# Fitting a nanobody to a DUF424 family protein

This site asks a binder to match several kinds of chemistry at once. Its strands and helix present hydrophobic leucine and isoleucine side chains among acidic glutamates and polar amides, so covering the greasy surface must go together with satisfying its polar neighbours. The target is a DUF424 family protein, or possibly one domain of it, from Candidatus Lokiarchaeota archaeon.

Target sequence: MKVYIKLHNKPSGQVIAVCDADLLGKVIKTKKLSINVSTGFYKGELISIEEAINILKNASNFNIIGSNIIAAVVRNKIIPDTAILKINNIPLAMKFII

Starting nanobody (VHH): QVQLVESGGGLVQPGGSLRLSCAASGIRLIFYNAGWYRQAPGKQRELVARSDIGRPIKYADSVKGRFTISRDNDKSTVYLQMNSLKPEDTAVYYCNIVKPPSRGSPPEESWGQGTQVTVSS

The two are predicted to dock like this:
Amino acid sequence: MKVYIKLHNKPSGQVIAVCDADLLGKVIKTKKLSINVSTGFYKGELISIEEAINILKNASNFNIIGSNIIAAVVRNKIIPDTAILKINNIPLAMKFII
Amino acid sequence: QVQLVESGGGLVQPGGSLRLSCAASGIRLIFYNAGWYRQAPGKQRELVARSDIGRPIKYADSVKGRFTISRDNDKSTVYLQMNSLKPEDTAVYYCNIVKPPSRGSPPEESWGQGTQVTVSS
């Protein structure tokens, strides 16, 4: 299973964006919300989930979306399952440490 | 072994600019921490800037606001943009690439051969 990973250097620090590969470019809609898994934010290197976990375990800030990457970060205790949000049954999570 | 090629050094007047490049052939840069160090004659090598994966970018106080480290992962290249150069910035600049340790894999560290930067009237 593959994911896209992209690094964003902002004044507040580095943010790592990860999405399941099959979600890239899709729009996830409910009646009230529309979330774009935008190529500008997520399209970077295509890597394995194991490689993504090795990066994320040491990361201070990330934004991740997709059932495969989310299951992996929860399994590896990178984030608790109580921090998972769902939009149209698609899980996502963010971590920010100042 | 990772091969690093620095370029972009040279002689420049005070207040000038240079852009250093470090081409890291044979690797996917997304898995590596990267940095620039410098060494003036008779001095110890010192950190200039680091771009570590998942961490804020770190600069030496003496270069903050003047230097910018960046990456181009498609070209496997790390850059150092140096603006408002001062004679005190004269040194050999070294690229440093580190693969952090992972399960079953030791850390891997590589240094370039260096590129001379000379800031002189």
């Amino acid at each position: 299973m593959k994911v896209y990973i992209k690094l964003h250097n902002k004044p507040s620090g580095q943010v790592i964006a990860v999405c399941d590969a099959d979600l890239l470019g899709k729009v996830i809609k409910t009646k009230k919300l529309s979330i774009n898994v935008s190529t500008g934010f997520y399209k970077g290197e295509l890597i394995s989930i194991e490689e993504a976990i090795n990066i994320l375990k040491n990361a201070s800030n990330f934004n991740i979306i997709g059932s495969n990457i989310i299951a992996a970060v929860v399994r590896n205790k990178i984030i608790p399952d109580t921090a998972i949000l769902k939009i149209n049954n698609i899980p996502l999570a963010m971590k920010f440490i100042i | 072994q990772v091969q690093l090629v620095e370029s972009g050094g040279g002689l420049v007047q005070p207040g000038g600019s240079l852009r250093l490049s470090c081409a890291a052939s044979g690797i996917r840069l997304i898995f590596y921490n990267a940095g620039w160090y410098r060494q003036a004659p008779g001095k110890q090598r010192e950190l200039v800037a680091r771009s570590d994966i998942g961490r804020p970018i770190k600069y030496a106080d003496s270069v903050k606001g003047r230097f910018t480290i960046s990456r181009d992962n498609d070209k496997s290249t790390v850059y150092l943009q140096m603006n408002s150069l001062k004679p005190e910035d004269t040194a050999v600049y070294y690229c440093n690439i580190v693969k952090p340790p992972s399960r079953g894999s030791p850390p891997e560290e590589s240094w370039g051969q260096g590129t001379q930067v000379t800031v002189s009237s």

Every structure and binding outcome here is predicted by computation, and none is measured. Numbering is sequential along each chain and follows no antibody scheme. All mutations are in the binder, and target residues are identified as such. Each trial modifies, and is compared with, the working design, meaning the best so far.

## Trial 1: leucine in place of Phe31, tryptophan in place of Gly54

Problem: Phe31 in CDR1 rests against target Ile47, Glu51 and Ile55. Gly54 in CDR2 hydrogen-bonds through its backbone to target Gln14 and Ser60. Do these mutations strengthen predicted binding?

Solution: No, predicted binding is much weaker. No reliable bound arrangement emerges, and either mutation could be responsible. The starting design stays.

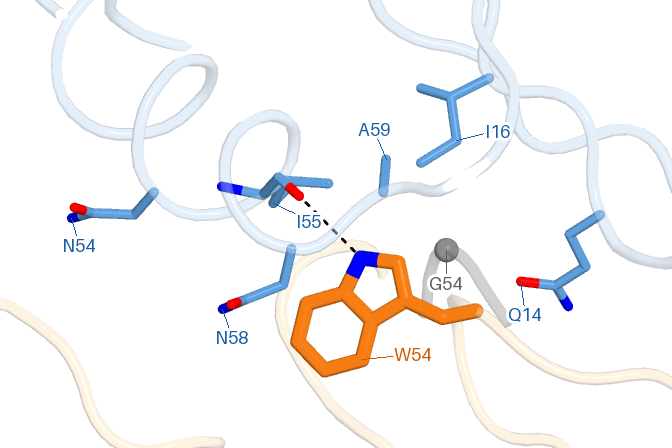
Tryptophan in place of Gly54 near target Gln14, Ile55 and Asn58, with the old side chain gray, the new one orange and target residues blue. Each close-up shows one of several predicted models, with close polar atoms joined by dashes; the text goes by what most predictions agree on, which may be fewer bonds.

## Trial 2: tyrosine in place of Gly54

Problem: Gly54 offers only backbone hydrogen bonds to target Gln14 and Ser60. In which direction does tyrosine shift predicted affinity?

Solution: Upward; affinity likely rises, and this becomes the working design. Tyr54 lies against target Ile16, Ile55, Asn58 and Ala59 and hydrogen-bonds to the Ile55 backbone. Binder Asp52 and Ile53 gain backbone hydrogen bonds to target Asn9, while Phe31 loses target Ile47. The ring plausibly fills space that glycine leaves empty.

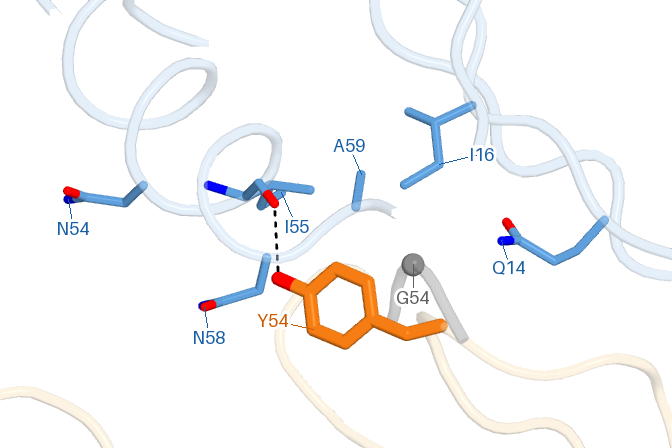
Tyrosine in place of Gly54, with target Ile16, Ile55, Asn58 and Ala59.

## Trial 3: tyrosine in place of Arg28, methionine in place of Tyr54

Problem: Arg28 in CDR1 forms salt bridges with target Glu45 and Glu51, and Tyr54 covers the patch around target Ile55. Is complex formation predicted to be favoured or disfavoured?

Solution: Strongly disfavoured, with no dependable model of the complex. A positive charge and the ring at 54 disappear together, so their effects cannot be separated.

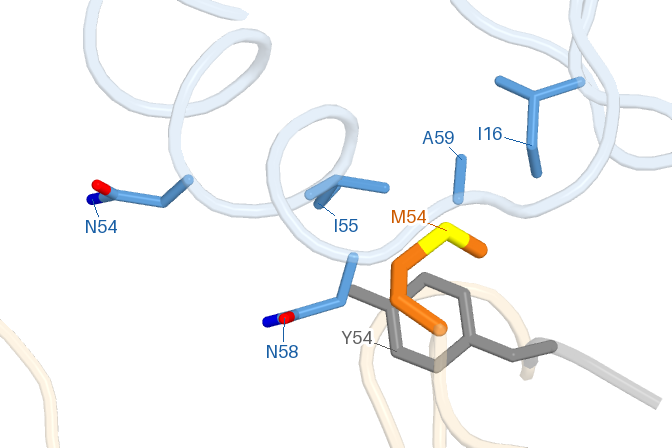
Methionine in place of Tyr54, with target Ile16, Ile55 and Asn58.

## Trial 4: asparagine in place of Arg28, serine in place of Ile53

Problem: Arg28 pairs with the two target glutamates. Ile53 in CDR2 touches target Leu7, and its backbone hydrogen-bonds to target Asn9. Are these mutations likely to hurt the interaction?

Solution: Yes, they likely hurt it badly, and the binder's placement becomes uncertain. Asparagine cannot form salt bridges and serine offers little hydrophobic surface; either loss might suffice.

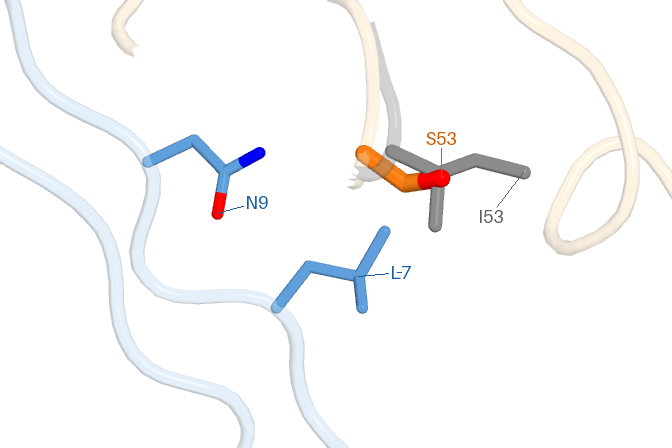
Serine in place of Ile53, overlaid on the earlier pose, with target Leu7 and Asn9.

## Trial 5: lysine in place of Tyr54, glutamate in place of Pro56

Problem: Tyr54 lies against the target helix, and Pro56 in CDR2 meets target Pro11 and Gly13. Is this variant expected to bind more tightly or more loosely?

Solution: Far more loosely in the prediction, which finds no convincing complex. Both mutations put charges at uncharged contacts, a possible cost that cannot be assigned to either alone.

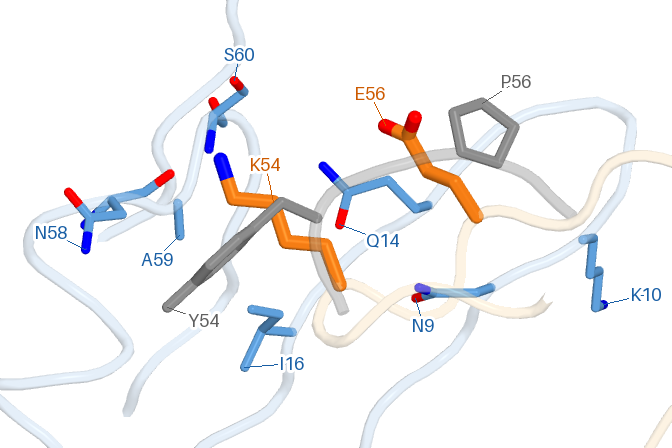
Lysine in place of Tyr54 and glutamate in place of Pro56, overlaid on the earlier pose, with target Asn9, Lys10, Gln14 and Asn58.

## Trial 6: histidine in place of Tyr59, leucine in place of Arg103

Problem: Tyr59 in CDR2 touches target Pro11, while Arg103 in CDR3 sits near the like charge of target Lys57. Do these mutations strengthen predicted binding?

Solution: No, predicted binding weakens sharply, and no trustworthy pose remains. Removing a repulsion would ordinarily help, so the contacts do not explain this result.

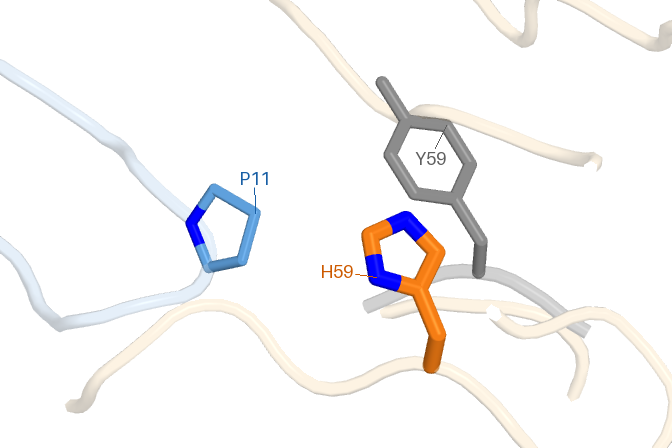
Histidine in place of Tyr59, with target Pro11.

## Trial 7: tryptophan in place of Tyr54, isoleucine in place of Tyr59

Problem: Tyr54 contacts target Ile16, Ile55, Asn58 and Ala59, and Tyr59 contacts target Pro11. Which way does predicted affinity move?

Solution: Upward; affinity likely rises, and both mutations enter the working design. Trp54 hydrogen-bonds to the target Ile55 backbone and lies against target Asn58 and Ala59. Ile59 makes no lasting target contact. The broader ring may suit the helix, though this trial cannot divide the credit. Tryptophan is evidently acceptable here, which casts suspicion on Leu31 in trial 1.

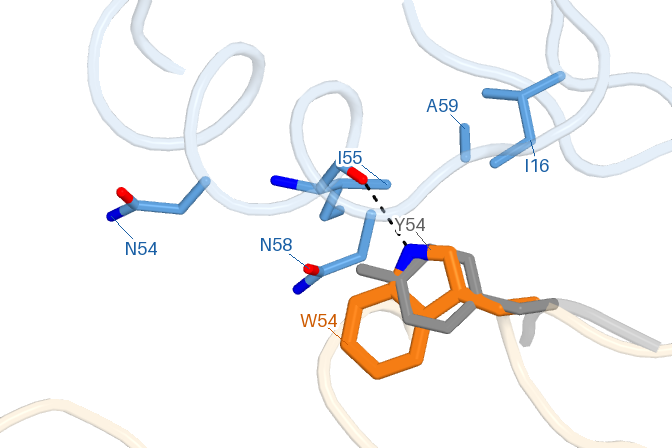
Tryptophan in place of Tyr54, with target Ile55, Asn58 and Ala59.

## Trial 8: arginine in place of Ile57

Problem: Ile57 in CDR2 lies along target Asn9, Lys10 and Pro11, sharing a backbone hydrogen bond with Lys10. Does the model favour or disfavour complex formation with arginine?

Solution: It is strongly disfavoured in the model. Arg57 keeps the contacts with target Lys10 and Pro11 but trades packing against Asn9 for a hydrogen bond to its backbone. Lost hydrophobic fit, or positive charge beside a lysine, may outweigh that bond.

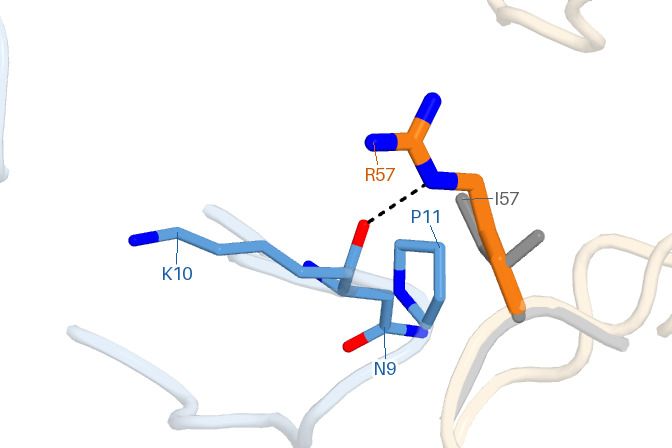
Arginine in place of Ile57, with target Asn9, Lys10 and Pro11.

## Trial 9: asparagine in place of Arg28, tyrosine in place of Phe31

Problem: Arg28 bridges target Glu45 and Glu51 and hydrogen-bonds to the target Leu46 backbone. Phe31 touches target Glu51 and Ile55. Is the interaction likely to suffer?

Solution: Yes, it likely suffers greatly, with no credible docking. Losing the charge is a plausible cause, but the added hydroxyl at 31 is not tested separately.

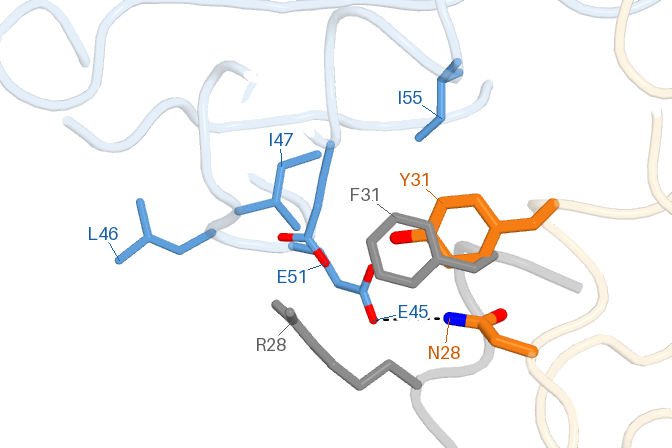
Asparagine in place of Arg28 and tyrosine in place of Phe31, with target Glu45, Glu51 and Ile55.

## Trial 10: leucine in place of Ile57

Problem: Ile57 runs beside target Asn9, Lys10 and Pro11. Should the leucine variant bind more tightly or more loosely in the model?

Solution: Neither; it is predicted to bind about as well, and the working design keeps Ile57. Leucine reproduces the contacts, including the backbone hydrogen bond. Hydrophobic character and size seem to matter more here than branching.

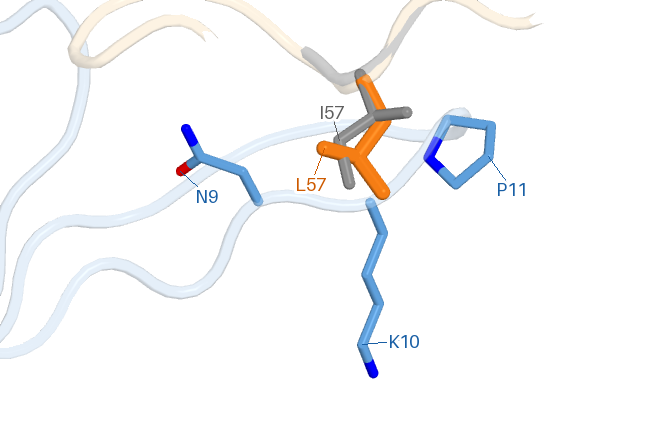
Leucine in place of Ile57, with target Asn9, Lys10 and Pro11.

## Trial 11: leucine in place of Phe31, tyrosine in place of Ile53

Problem: Phe31 meets target Glu51 and Ile55, while Ile53 meets target Leu7 and Asn9. Do these mutations strengthen the predicted hold on the target?

Solution: No, predicted binding falls steeply, leaving no well-defined complex. One side chain shrinks and the other grows, and either could spoil the fit.

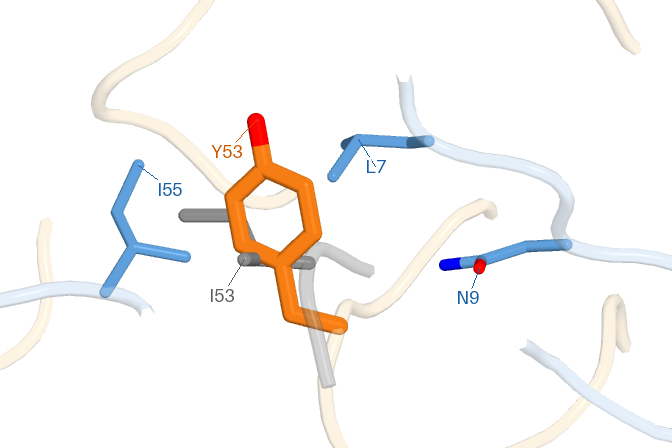
Tyrosine in place of Ile53, overlaid on the earlier pose, with target Leu7, Asn9 and Ile55.

## Trial 12: leucine in place of Phe31, asparagine in place of Trp54

Problem: Phe31 and Trp54 both engage the target helix, including its Ile55. In which direction does predicted affinity shift?

Solution: Downward; affinity likely drops a long way. Leu31 touches target Glu51 but loses Ile55, while Asn54 keeps tryptophan's partners and hydrogen bond. Smaller side chains probably bury less surface even with similar partners, though neither mutation is isolated.

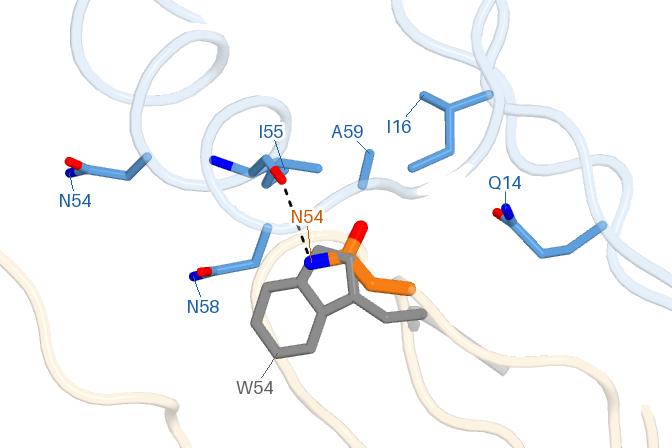
Asparagine in place of Trp54, with target Ile55, Asn58 and Ala59.

## Trial 13: isoleucine in place of Pro56

Problem: Pro56 nestles against the target turn at Pro11 and Gly13. Is the complex predicted to be favoured or disfavoured by isoleucine?

Solution: Heavily disfavoured, and the prediction cannot place the binder reliably. Hydrophobicity alone seems insufficient. Proline's compact ring may fit the turn or hold CDR2 in shape.

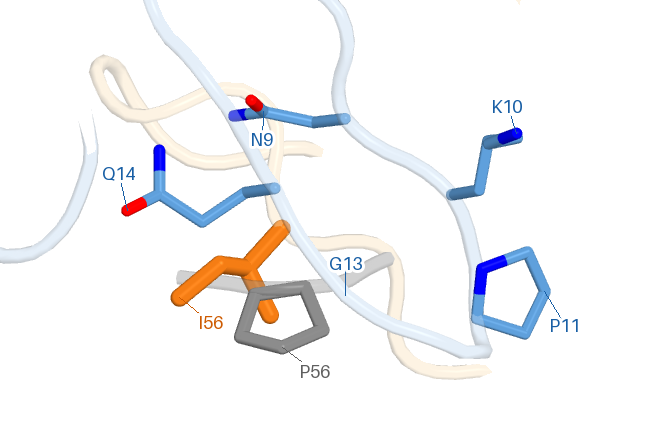
Isoleucine in place of Pro56, overlaid on the earlier pose, with target Pro11 and Gly13.

## Trial 14: isoleucine in place of Trp54

Problem: Trp54 covers target Asn58 and Ala59 and hydrogen-bonds to the target Ile55 backbone. Is isoleucine likely to hurt the interaction?

Solution: Yes, it likely hurts severely, and no secure pose is found. Isoleucine has neither a flat ring nor a side-chain hydrogen-bond donor, and this position may need both.

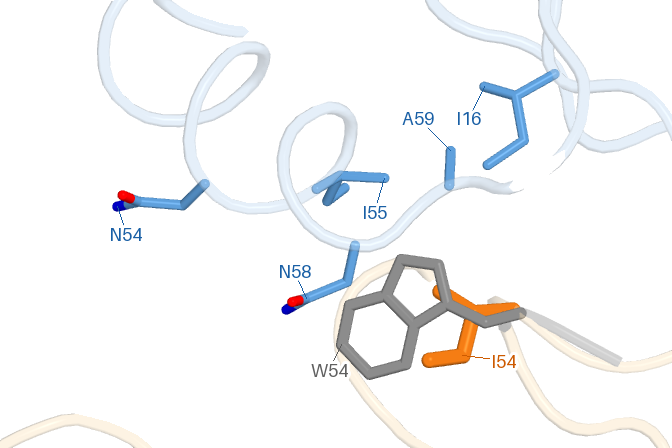
Isoleucine in place of Trp54, overlaid on the earlier pose, with target Ile55, Asn58 and Ala59.

## Trial 15: tyrosine in place of Ile53

Problem: Ile53 rests on target Leu7, with its backbone bonded to target Asn9. Is tighter or looser binding expected with tyrosine?

Solution: Much looser binding is predicted, without a dependable complex. The ring may be too bulky beside target Leu7. This mutation alone could account for trial 11.

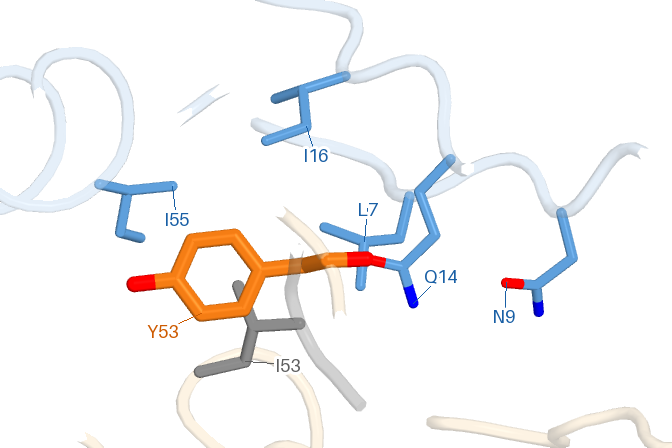
Tyrosine in place of Ile53, with target Leu7, Asn9 and Ile55.

## Trial 16: glycine in place of Trp54

Problem: Trp54 engages target Ile55, Asn58 and Ala59. Does restoring the original glycine strengthen predicted binding?

Solution: No, predicted binding is far weaker. The backbone hydrogen bonds to target Gln14 and Ser60 return, but Arg28 loses target Glu51, Ile30 loses target Ile5 and Asp52 loses target Asn9. Binder Asp74 also approaches the like charge of target Glu45. The ring apparently helps seat the whole interface.

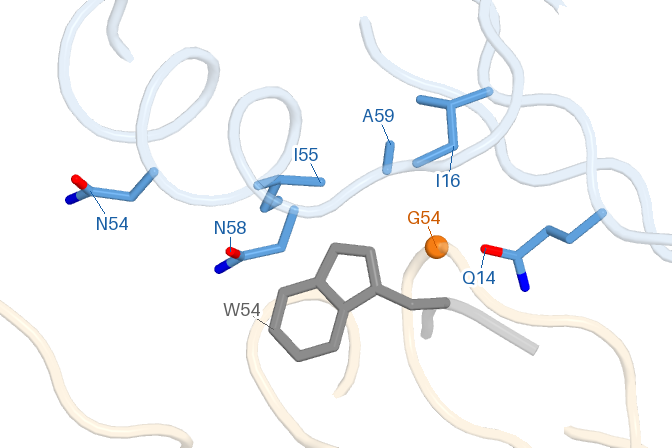
Glycine in place of Trp54, with target Gln14, Ile55 and Asn58.

## Trial 17: tyrosine in place of Trp54

Problem: Trp54 donates a hydrogen bond to the target Ile55 backbone and touches target Asn58 and Ala59. Which way does tyrosine move predicted affinity?

Solution: Downward; affinity likely drops. Tyr54 keeps the hydrogen bond and reaches target Ile16, but Ile30 loses target Ile5 and Arg103 nears target Lys57. With Ile59 unchanged, this isolates an advantage for tryptophan, perhaps in how it positions the binder.

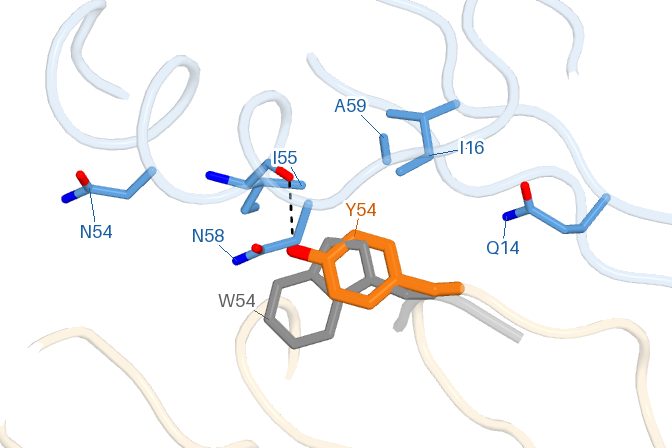
Tyrosine in place of Trp54, with target Ile16, Ile55, Asn58 and Ala59.

## Trial 18: asparagine in place of Ile53

Problem: Ile53 contacts target Leu7 by its side chain and target Asn9 by its backbone. Is complex formation predicted to be favoured or disfavoured?

Solution: Strongly disfavoured, with no settled binding geometry. Asparagine is similar in size but polar. Together with the tyrosine result, this suggests a need for a modest aliphatic side chain.

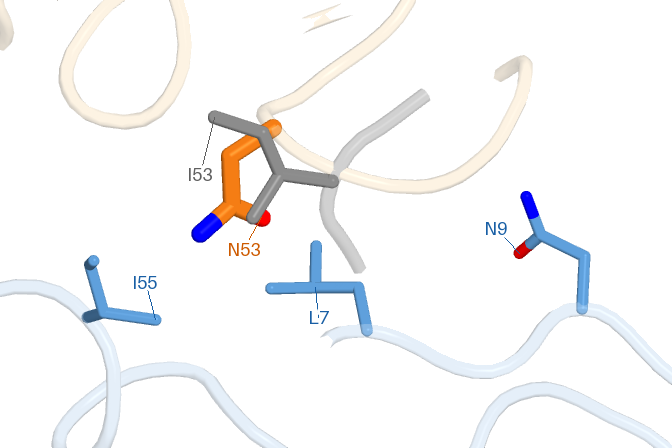
Asparagine in place of Ile53, with target Leu7 and Asn9.

## Trial 19: serine in place of Arg28

Problem: Arg28 reaches target Glu45, Glu51 and the Leu46 backbone. Is serine likely to hurt the interaction?

Solution: Yes, it likely hurts it greatly, and no reliable complex is modelled. Short, neutral serine presumably cannot span the glutamates. This fits the earlier paired mutations that remove Arg28.

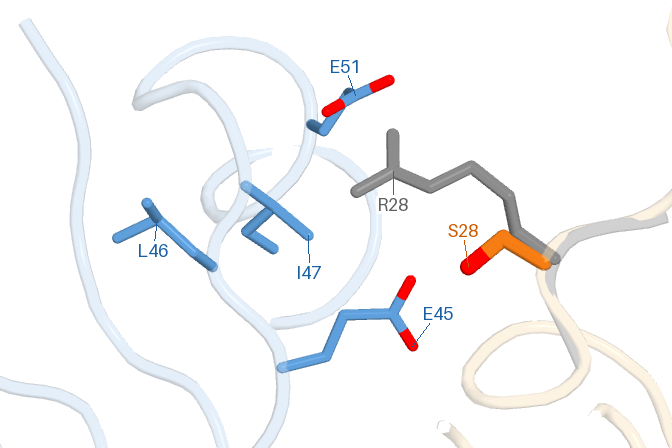
Serine in place of Arg28, overlaid on the earlier pose, with target Glu45, Leu46 and Glu51.

## The final design

The best design comes from trial 7, with tryptophan in place of Gly54 and isoleucine in place of Tyr59. It is predicted to bind far better than the start, and its modelled interface is moderately confident.

Final sequence: QVQLVESGGGLVQPGGSLRLSCAASGIRLIFYNAGWYRQAPGKQRELVARSDIWRPIKIADSVKGRFTISRDNDKSTVYLQMNSLKPEDTAVYYCNIVKPPSRGSPPEESWGQGTQVTVSS

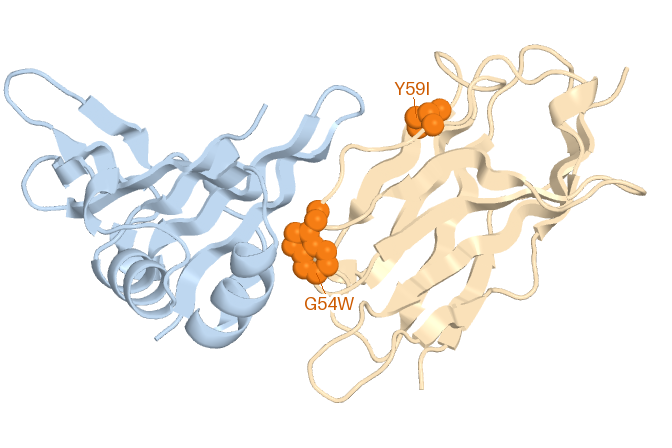
The final complex, with the target pale blue, the binder pale orange and side chains that differ from the start as orange spheres.

## What this target wants from a binder

The predictions favour an interface carried by CDR1 and CDR2. In CDR1, they favour arginine at 28 between target Glu45 and Glu51. Ile30 covers target Ile5 and Leu7, and Phe31 covers target Ile55, although Ile30 is never mutated and Phe31 never alone.

In CDR2, they favour a large aromatic hydrogen-bond donor at 54, with tryptophan ahead of tyrosine. Isoleucine at 53, proline at 56 and isoleucine or leucine at 57 line the target from Leu7 to Gly13, supported by backbone hydrogen bonds to target Asn9 and Lys10. Position 59 appears not to need a target contact.

The predictions argue against removing the charge at 28, placing polar or bulky residues at 53, losing the ring at 54, replacing the proline at 56 and putting arginine at 57.